# Substitutions in a nanobody against PlyM22

The target was PlyM22: MARAKGLSRNMAAFLDMIGWSEIGDKLLAVSDDGYNVIVGSTPTKPKLFDDYAAHPQIYVKSVNSTAAGRYQILGKYATHYMAQLKLPDFAPASQDKIAIQLIRECKAVQLIEDGHIGRAITACKSRWASFEGAGYGQREHSIDDLISHFIAYGGVLAK

The starting binder was this nanobody, with both chains numbered sequentially: EVQLVESGGGVVQPGRSLRLSCAASGFTFAGYAMHWVRQAPGKGLEWIGNIYVTGKTKYNPSLKSLVTISRDDSTNTLYLQMNSLRAEDTAIYYCARPGRGIREGFDYLRSLEYWGKGTLVTVSS

Backbone model:
């Protein structure tokens, strides 16, 4: 569950959907709700960081990535957005705020608030490798599965 | 400097409950997972459990029904509630904080870098 304060119902559900999509239920369960997950983790061999003062900036050679946290934010993006948003740390609430800023840059905030979730997912597919159509060569979840999880997390679709 | 100071130990009768405290200083307490570990006389370290920054807890399966870990980030305090105490719960109880590295798998003890001096709990009639 997202930890930033003041989130709308749909934004919180969309963040939870991203967390499920990037991390998966089993890895979410054995970690700090995905917030301390380093890329390359599996449910049986998690790689976790325990210090939220900053993004861990760990390069994982096997997957050629520095992605970390619930939304699998790259180290260089964390550096950029923490400065831009004046975030004091990389704790759960700060990670949520970075993800929301990425969503805003995809011009998906209003789509999410209005419940046009399929369009919001499509608008954000360049930011999260696990979204259908992202094209990064990693496992992708279908838009239907993503929407089903958005609803399960309490999101409301447009009528 | 990281400091962890346990308190609340002492002699307690079997079947009673006890709450231990750990006062933390020298670091941003709210930014770390925190752990409890115990060591019974003549035995090795036994991991009790942890509490993550989100408040999510994990417990040693053998102790899960007997203990509750909580934290108060406003007072930088970690708590261990123990219920239905038995003679086998006699031990030195430590609070501990992980280091700044990556923890792989479920070897919680290896990740712990800073330890308190411990507080002795004696369960005796």
């Amino acid at each position: 569950m997202a930890r930033a304060k003041g989130l709308s119902r749909n934004m919180a559900a969309f963040l939870d959907m991203i967390g499920w999509s990037e991390i998966g239920d089993k890895l979410l369960a054995v970690s700090d709700d995905g917030y301390n997950v380093i890329v390359g983790s599996t449910p049986t061999k998690p790689k976790l960081f325990d210090d939220y003062a900053a993004h861990p900036q760990i390069y994982v050679k096997s997957v050629n990535s520095t992605a970390a946290g619930r939304y699998q934010i790259l180290g260089k993006y964390a550096t950029h957005y923490m400065a831009q948003l004046k975030l004091p740390d990389f704790a759960p609430a700060s990670q949520d705020k970075i993800a929301i800023q990425l969503i805003r840059e995809c011009k998906a905030v209003q789509l999410i608030e209005d419940g046009h979730i399929g369009r919001a997912i499509t608008a954000c597919k360049s930011r999260w490798a696990s979204f259908e159509g992202a094209g990064y060569g990693q496992r992708e979840h279908s838009i239907d599965d993503l929407i089903s999880h958005f609803i399960a997390y309490g999101g409301v679709l447009a009528k | 400097e990281v400091q962890l100071v346990e308190s609340g130990g002492g002699v307690v009768q079997p079947g009673r409950s006890l709450r231990l405290s750990c006062a933390a200083s020298g670091f941003t307490f709210a930014g770390y997972a925190m752990h409890w570990v115990r060591q019974a006389p003549g035995k090795g370290l036994e991991w009790i459990g942890n509490i993550y920054v989100t408040g999510k807890t994990k417990y040693n399966p053998s102790l899960k029904s007997l203990v509750t870990i909580s934290r108060d980030d406003s007072t930088n305090t970690l708590y261990l509630q123990m219920n239905s105490l038995r003679a086998e719960d006699t031990a030195i109880y430590y609070c501990a904080r992980p280091g700044r590295g990556i923890r792989e798998g479920f070897d919680y003890l290896r990740s712990l870098e800073y330890w308190g001096k411990g507080t002795l709990v004696t369960v005796s009639s």

All structures and binding changes here were computed predictions, not experimental observations.

## p.Tyr52Asn/p.Gly105Ile

Grafting p.Tyr52Asn/p.Gly105Ile onto the starting binder, our initial working design, greatly loosened its predicted grip. In CDR2, Tyr52 had rested against target Asp32; in CDR3, Gly105 had shared a backbone hydrogen bond with target Pro46. The variant could not be placed reliably, and neither substitution could be blamed alone.

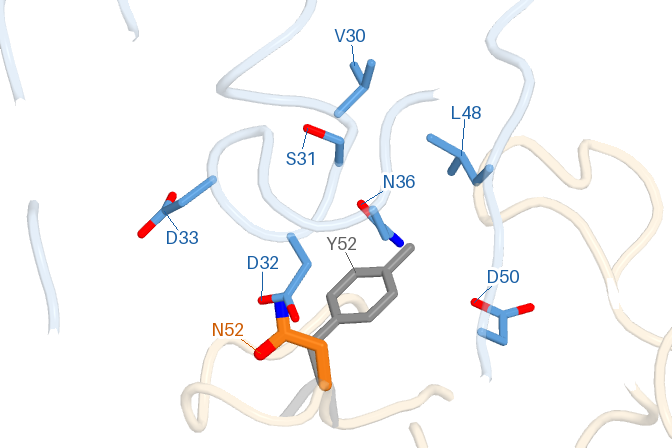
Here p.Tyr52Asn is overlaid on the earlier pose, with the old side chain gray, the new one orange, and target residues, including Asp32, blue. These views use one predicted model apiece and draw its polar contacts as dashes; a bond that most other predictions lack is treated as absent in the text.

## p.Arg103Tyr

With p.Arg103Tyr, predicted affinity diminished. The binder's Arg103, in CDR3, had formed a salt bridge with target Asp50 and a backbone hydrogen bond with target Leu48. Tyrosine replaced a flexible cation with a neutral ring, but its contacts remained uncertain.

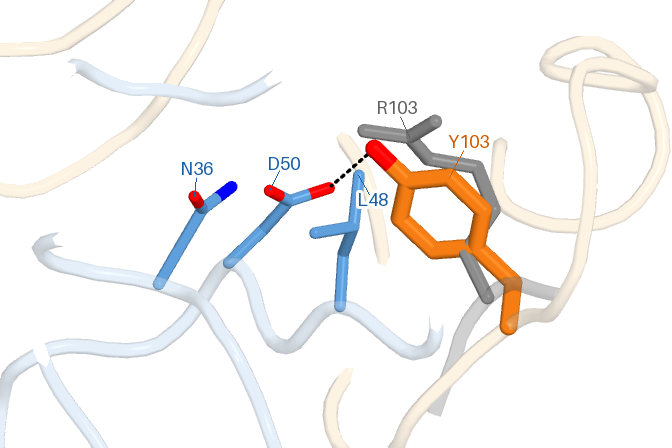
We see p.Arg103Tyr beside target Asn36, Leu48 and Asp50.

## p.Lys56Thr/p.Arg103Met

In the binder, p.Lys56Thr/p.Arg103Met strengthened predicted binding, and this became the working design. In CDR2, Lys56 had formed a salt bridge with target Asp33 and hydrogen-bonded to the target backbone at Leu28, Ala29 and Ser31; the shorter threonine only grazed the surface. Met103 kept the backbone bond to target Leu48.

Elsewhere, binder Gly101 gained a backbone bond with target Asp50, and binder Phe106 reached target Thr44. So the salt bridges at both positions appeared dispensable, though neither substitution earned separate credit.

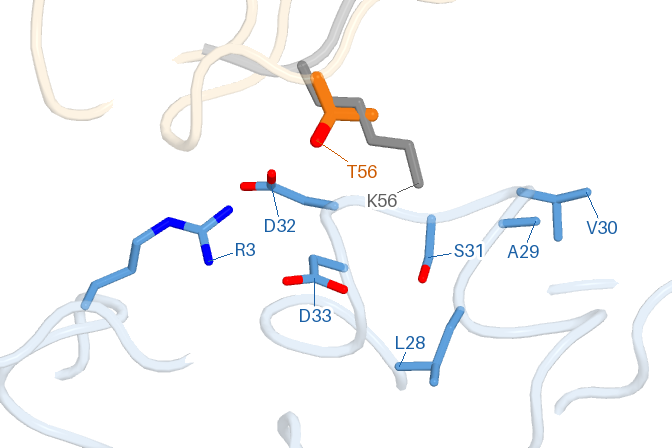
This is p.Lys56Thr near target Ser31, Asp32 and Asp33.

## p.Thr56Tyr/p.Gly99His

Next came p.Thr56Tyr/p.Gly99His, and modelled binding dropped sharply. Binder Tyr56 settled against target Asp33, while His99 in CDR3, like the glycine, only brushed target Asp50. Binder Gly101 lost its backbone bond to that aspartate, perhaps because a side chain at 99 disturbed the loop.

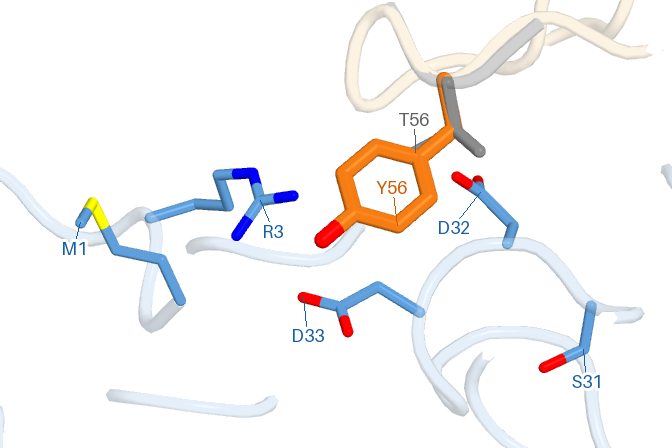
Target Arg3, Asp32 and Asp33 accompany p.Thr56Tyr.

## p.Thr54Arg/p.Lys58Ala

Adding p.Thr54Arg/p.Lys58Ala to CDR2 greatly loosened the predicted grip, leaving no dependable pose. Thr54 had nestled among target Arg3, Asp32, Tyr35 and Pro92, hydrogen-bonding to the aspartate. Binder Lys58 had bonded to the backbone of target Ala29 and leaned on Val30. Arginine plausibly crowded a snug site, and alanine lacked lysine's reach.

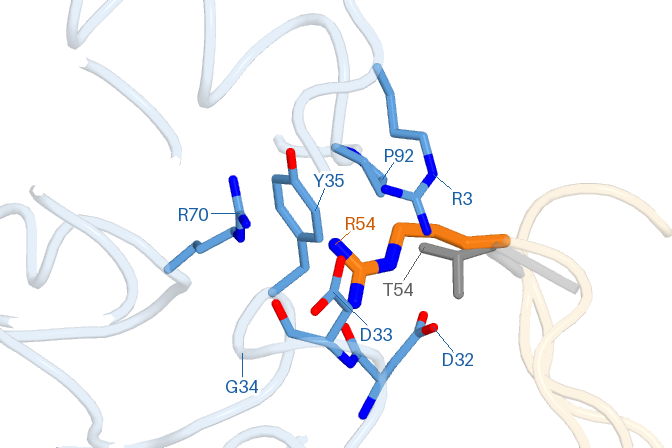
Overlaid on the earlier pose, p.Thr54Arg sits among target Arg3, Asp32, Tyr35 and Pro92.

## p.Met103Tyr

For p.Met103Tyr, predicted affinity fell below the working design's. The backbone bond to target Leu48 survived, so the contacts did not explain the loss. Notice, though, that tyrosine had now trailed both arginine and methionine, suggesting a preference for flexible side chains here.

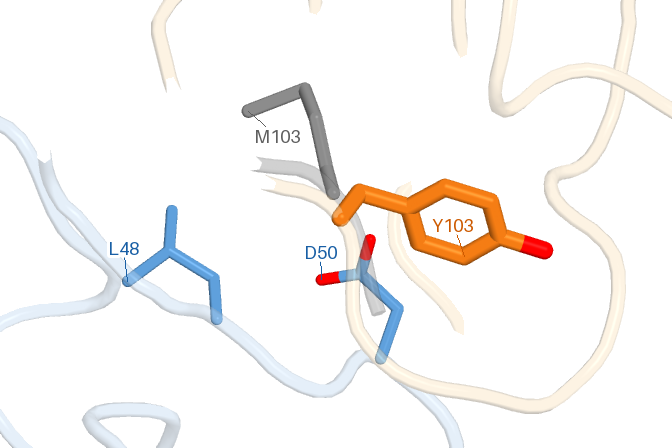
Here p.Met103Tyr appears with target Leu48 and Asp50.

## p.Tyr32Phe/p.Gly99Ala

The pair p.Tyr32Phe/p.Gly99Ala greatly weakened predicted binding. Tyr32, in CDR1, had originally hydrogen-bonded to target Asp51, but by now only skimmed it and Asp50. Binder Gly99 also made little contact. With no trustworthy pose for the variant, altered loop shape was only a possible explanation.

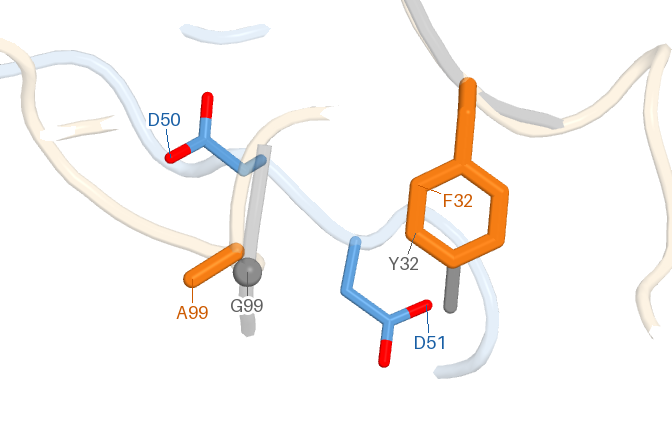
The earlier pose carries p.Tyr32Phe/p.Gly99Ala beside target Asp50 and Asp51.

## p.Phe106Arg

When p.Phe106Arg was tried in CDR3, computed binding dropped. The phenylalanine had covered target Val30, Thr44 and Pro46; arginine retained only Val30. That largely nonpolar patch probably suited a ring better than a charge.

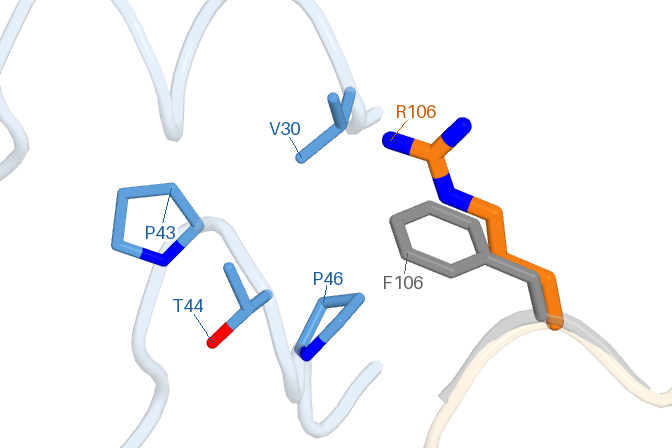
We see p.Phe106Arg with target Val30, Thr44 and Pro46.

## p.Tyr52Asn/p.Glu104Lys

Grafting on p.Tyr52Asn/p.Glu104Lys left the predicted grip much looser and the pose unresolved. Binder Tyr52 had lain against target Ser31 and Asp32, while Glu104 in CDR3 had brushed target Lys45, Pro46 and Lys47. Losing the ring could have hurt, as could putting positive charge near those lysines.

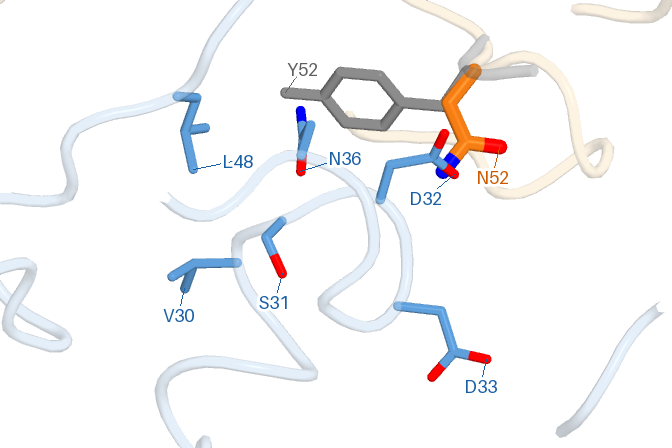
Laid onto the earlier pose, p.Tyr52Asn appears near target Ser31 and Asp32.

## p.Tyr32Phe/p.Ile102Val

With p.Tyr32Phe/p.Ile102Val, predicted affinity improved, and both substitutions were carried forward. Lacking the hydroxyl, binder Phe32 sat against target Asp50 and Asp51. In CDR3, the smaller Val102 kept target Ile38 and Lys47 and exchanged Ile58 for Phe49. The credit could not be divided, but the result cast suspicion on alanine in the earlier p.Tyr32Phe/p.Gly99Ala variant.

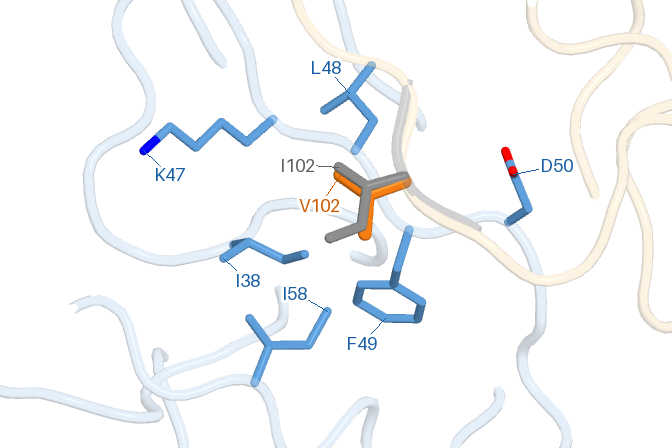
This is p.Ile102Val among target Ile38, Lys47, Phe49 and Ile58.

## p.Tyr52Arg/p.Gly99Thr

In the binder, p.Tyr52Arg/p.Gly99Thr severely weakened predicted binding, and no reliable placement emerged. Arginine might have complemented target Asp32, but it removed the ring lying on that residue and Ser31. Threonine, meanwhile, may have restricted a backbone that needed glycine's freedom.

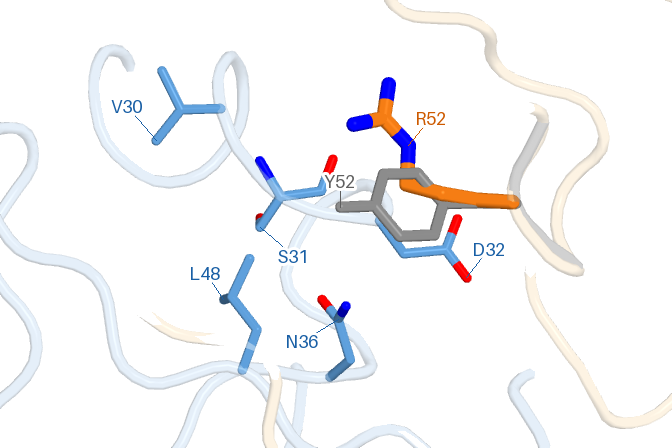
On the earlier pose, p.Tyr52Arg is drawn with target Ser31 and Asp32.

## p.Gly31His

Then came p.Gly31His in CDR1; modelled binding rose substantially, giving a new working design. Glycine had by then only grazed target Asp50 and Tyr52. Histidine restored the starting design's backbone bond with target Tyr52, fitted against Tyr52, Ala53 and Asp89, and hydrogen-bonded to Asp89. A polar ring apparently filled unused space, outweighing binder Val102's lost contact with target Phe49.

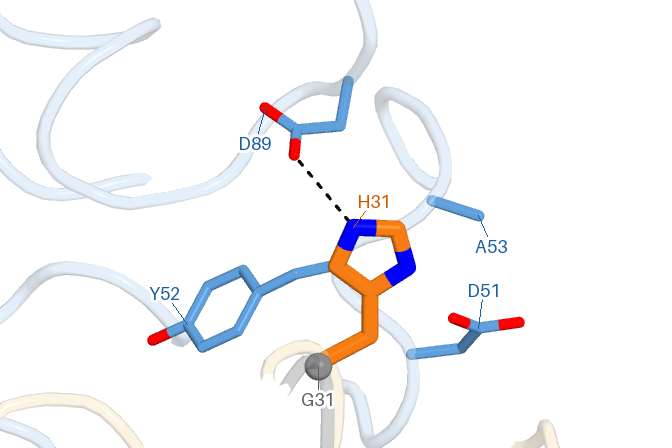
Target Tyr52, Ala53 and Asp89 are shown around p.Gly31His.

## p.Pro98Tyr

Putting p.Pro98Tyr into CDR3 loosened the predicted grip. Both residues rested on target Asp50, so the contacts offered no explanation. Proline's rigidity may have helped organize the loop.

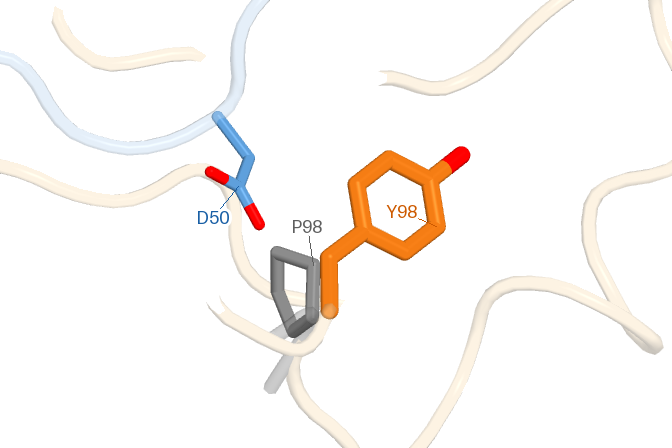
Here p.Pro98Tyr appears beside target Asp50.

## p.Arg100Gly/p.Phe106Leu

For p.Arg100Gly/p.Phe106Leu, predicted affinity diminished greatly. In CDR3, Arg100 had formed a salt bridge with target Asp51, and Phe106 had covered the target's Val30 patch. Neither replacement held a lasting contact. The binder shifted, losing backbone hydrogen bonds from its Val53 and Thr54 to target Asp32, and from its Gly101 to target Asp50. One or both large side chains probably anchored the pose.

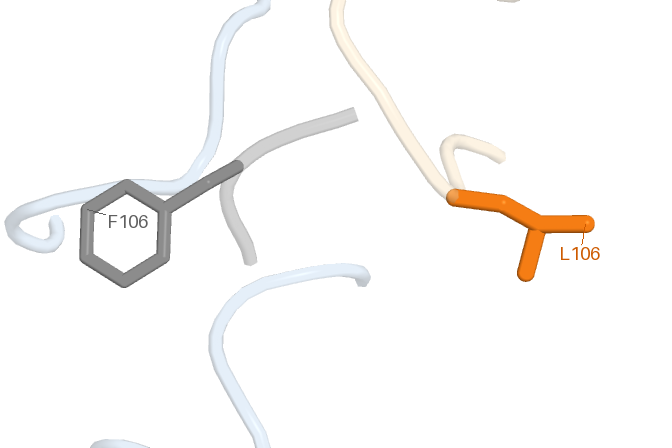
For p.Phe106Leu, the old binder is laid onto the new pose, with no target residue near enough to draw.

## p.Val53Thr/p.Gly101Trp

Together, p.Val53Thr/p.Gly101Trp greatly weakened predicted binding. In CDR2, Thr53 kept target Tyr52 but lost Pro92, and binder positions 53 and 54 lost their backbone bonds to target Asp32. Binder Trp101 retained only the backbone-to-backbone part of glycine's bonding with target Asp50. Added polarity at 53 or bulk at 101 could have been responsible.

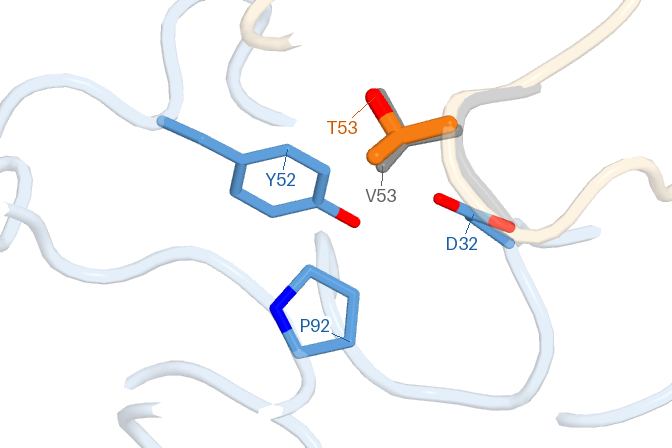
We see p.Val53Thr with target Asp32, Tyr52 and Pro92.

## p.His31Lys/p.Pro98Asn

When p.His31Lys/p.Pro98Asn was tried, computed binding fell steeply. Binder Lys31 formed a salt bridge with target Asp89, and binder Asn98 hydrogen-bonded to target Asp50. But histidine's contacts with target Tyr52 and Ala53 vanished, along with binder Phe32's packing and Val53's backbone bond to target Asp32. The new polar contacts apparently could not compensate.

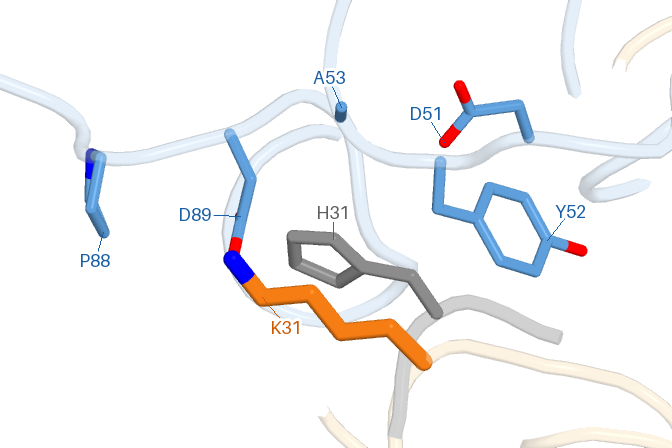
This is p.His31Lys near target Tyr52, Ala53 and Asp89.

## p.Val53Phe/p.Arg100Asn

Adding p.Val53Phe/p.Arg100Asn greatly loosened the predicted grip. Binder Phe53 still met target Tyr52 and Pro92, but it and neighboring Thr54 lost their backbone bonds to target Asp32, and Thr54 left target Tyr35, possibly through crowding. Binder Asn100 offered target Asp51 a hydrogen bond in place of packing and a salt bridge.

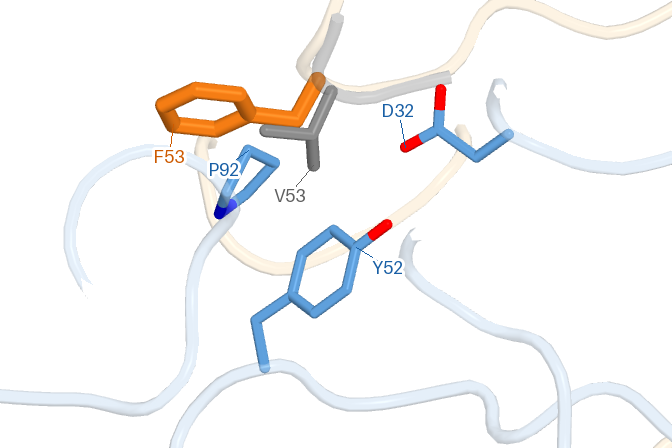
Target Asp32, Tyr52 and Pro92 accompany p.Val53Phe.

## p.Gly55Phe/p.Arg100Glu

With p.Gly55Phe/p.Arg100Glu, predicted affinity was far lower and the pose uncertain. Glutamate replaced the binder's partner for target Asp51 with a likely repulsive charge. Gly55 had made no consistent contact, though a ring there might have distorted CDR2.

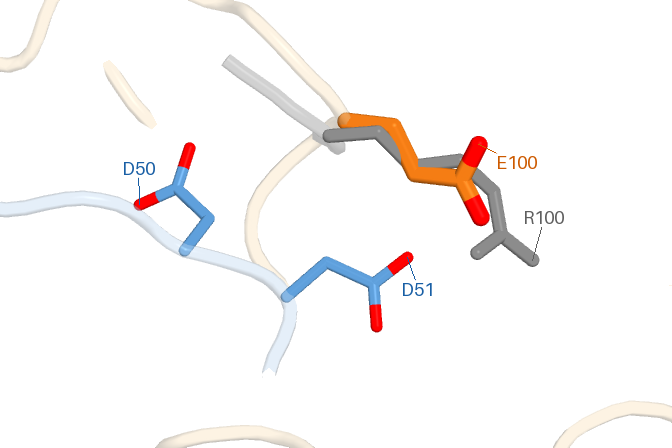
Overlaid on the earlier pose, p.Arg100Glu appears beside target Asp50 and Asp51.

## What the predictions favored

The best design carried p.Gly31His/p.Tyr32Phe/p.Lys56Thr/p.Ile102Val/p.Arg103Met and was predicted to bind far better than the start.

Its sequence was: EVQLVESGGGVVQPGRSLRLSCAASGFTFAHFAMHWVRQAPGKGLEWIGNIYVTGTTKYNPSLKSLVTISRDDSTNTLYLQMNSLRAEDTAIYYCARPGRGVMEGFDYLRSLEYWGKGTLVTVSS

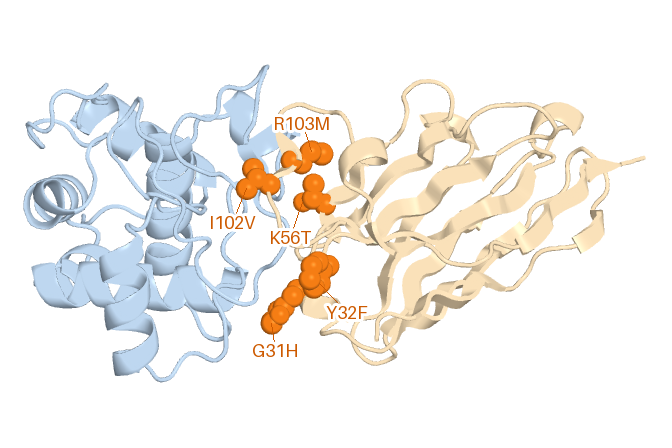
The whole complex shows the target in pale blue, the binder in pale orange and the changed side chains as orange spheres.

So what did PlyM22 want? In CDR1, the predictions favored histidine at 31, packing and hydrogen-bonding at target Tyr52 and Asp89. That was the only gain traced to a single substitution. In CDR2, they favored aromatic Tyr52, small nonpolar Val53 and hydroxyl-bearing Thr54 around target Asp32, with the binder's long Lys58 reaching target Ala29.

In CDR3, they favored positive Arg100 opposite target Asp51, nonpolar Val102 against target Ile38, and aromatic Phe106 over target Val30, Thr44 and Pro46. The backbone of binder Gly101, Met103 and Gly105 paired with target Asp50, Leu48 and Pro46.

The predictions argued against tyrosine at binder positions 98 and 103, and arginine at 106. Less directly, since those substitutions came in pairs, they discouraged replacing binder Tyr52, Val53, Thr54, Arg100 or the CDR3 glycines. Overall, they seemed to favor close fit and intact backbone hydrogen bonds over extra salt bridges.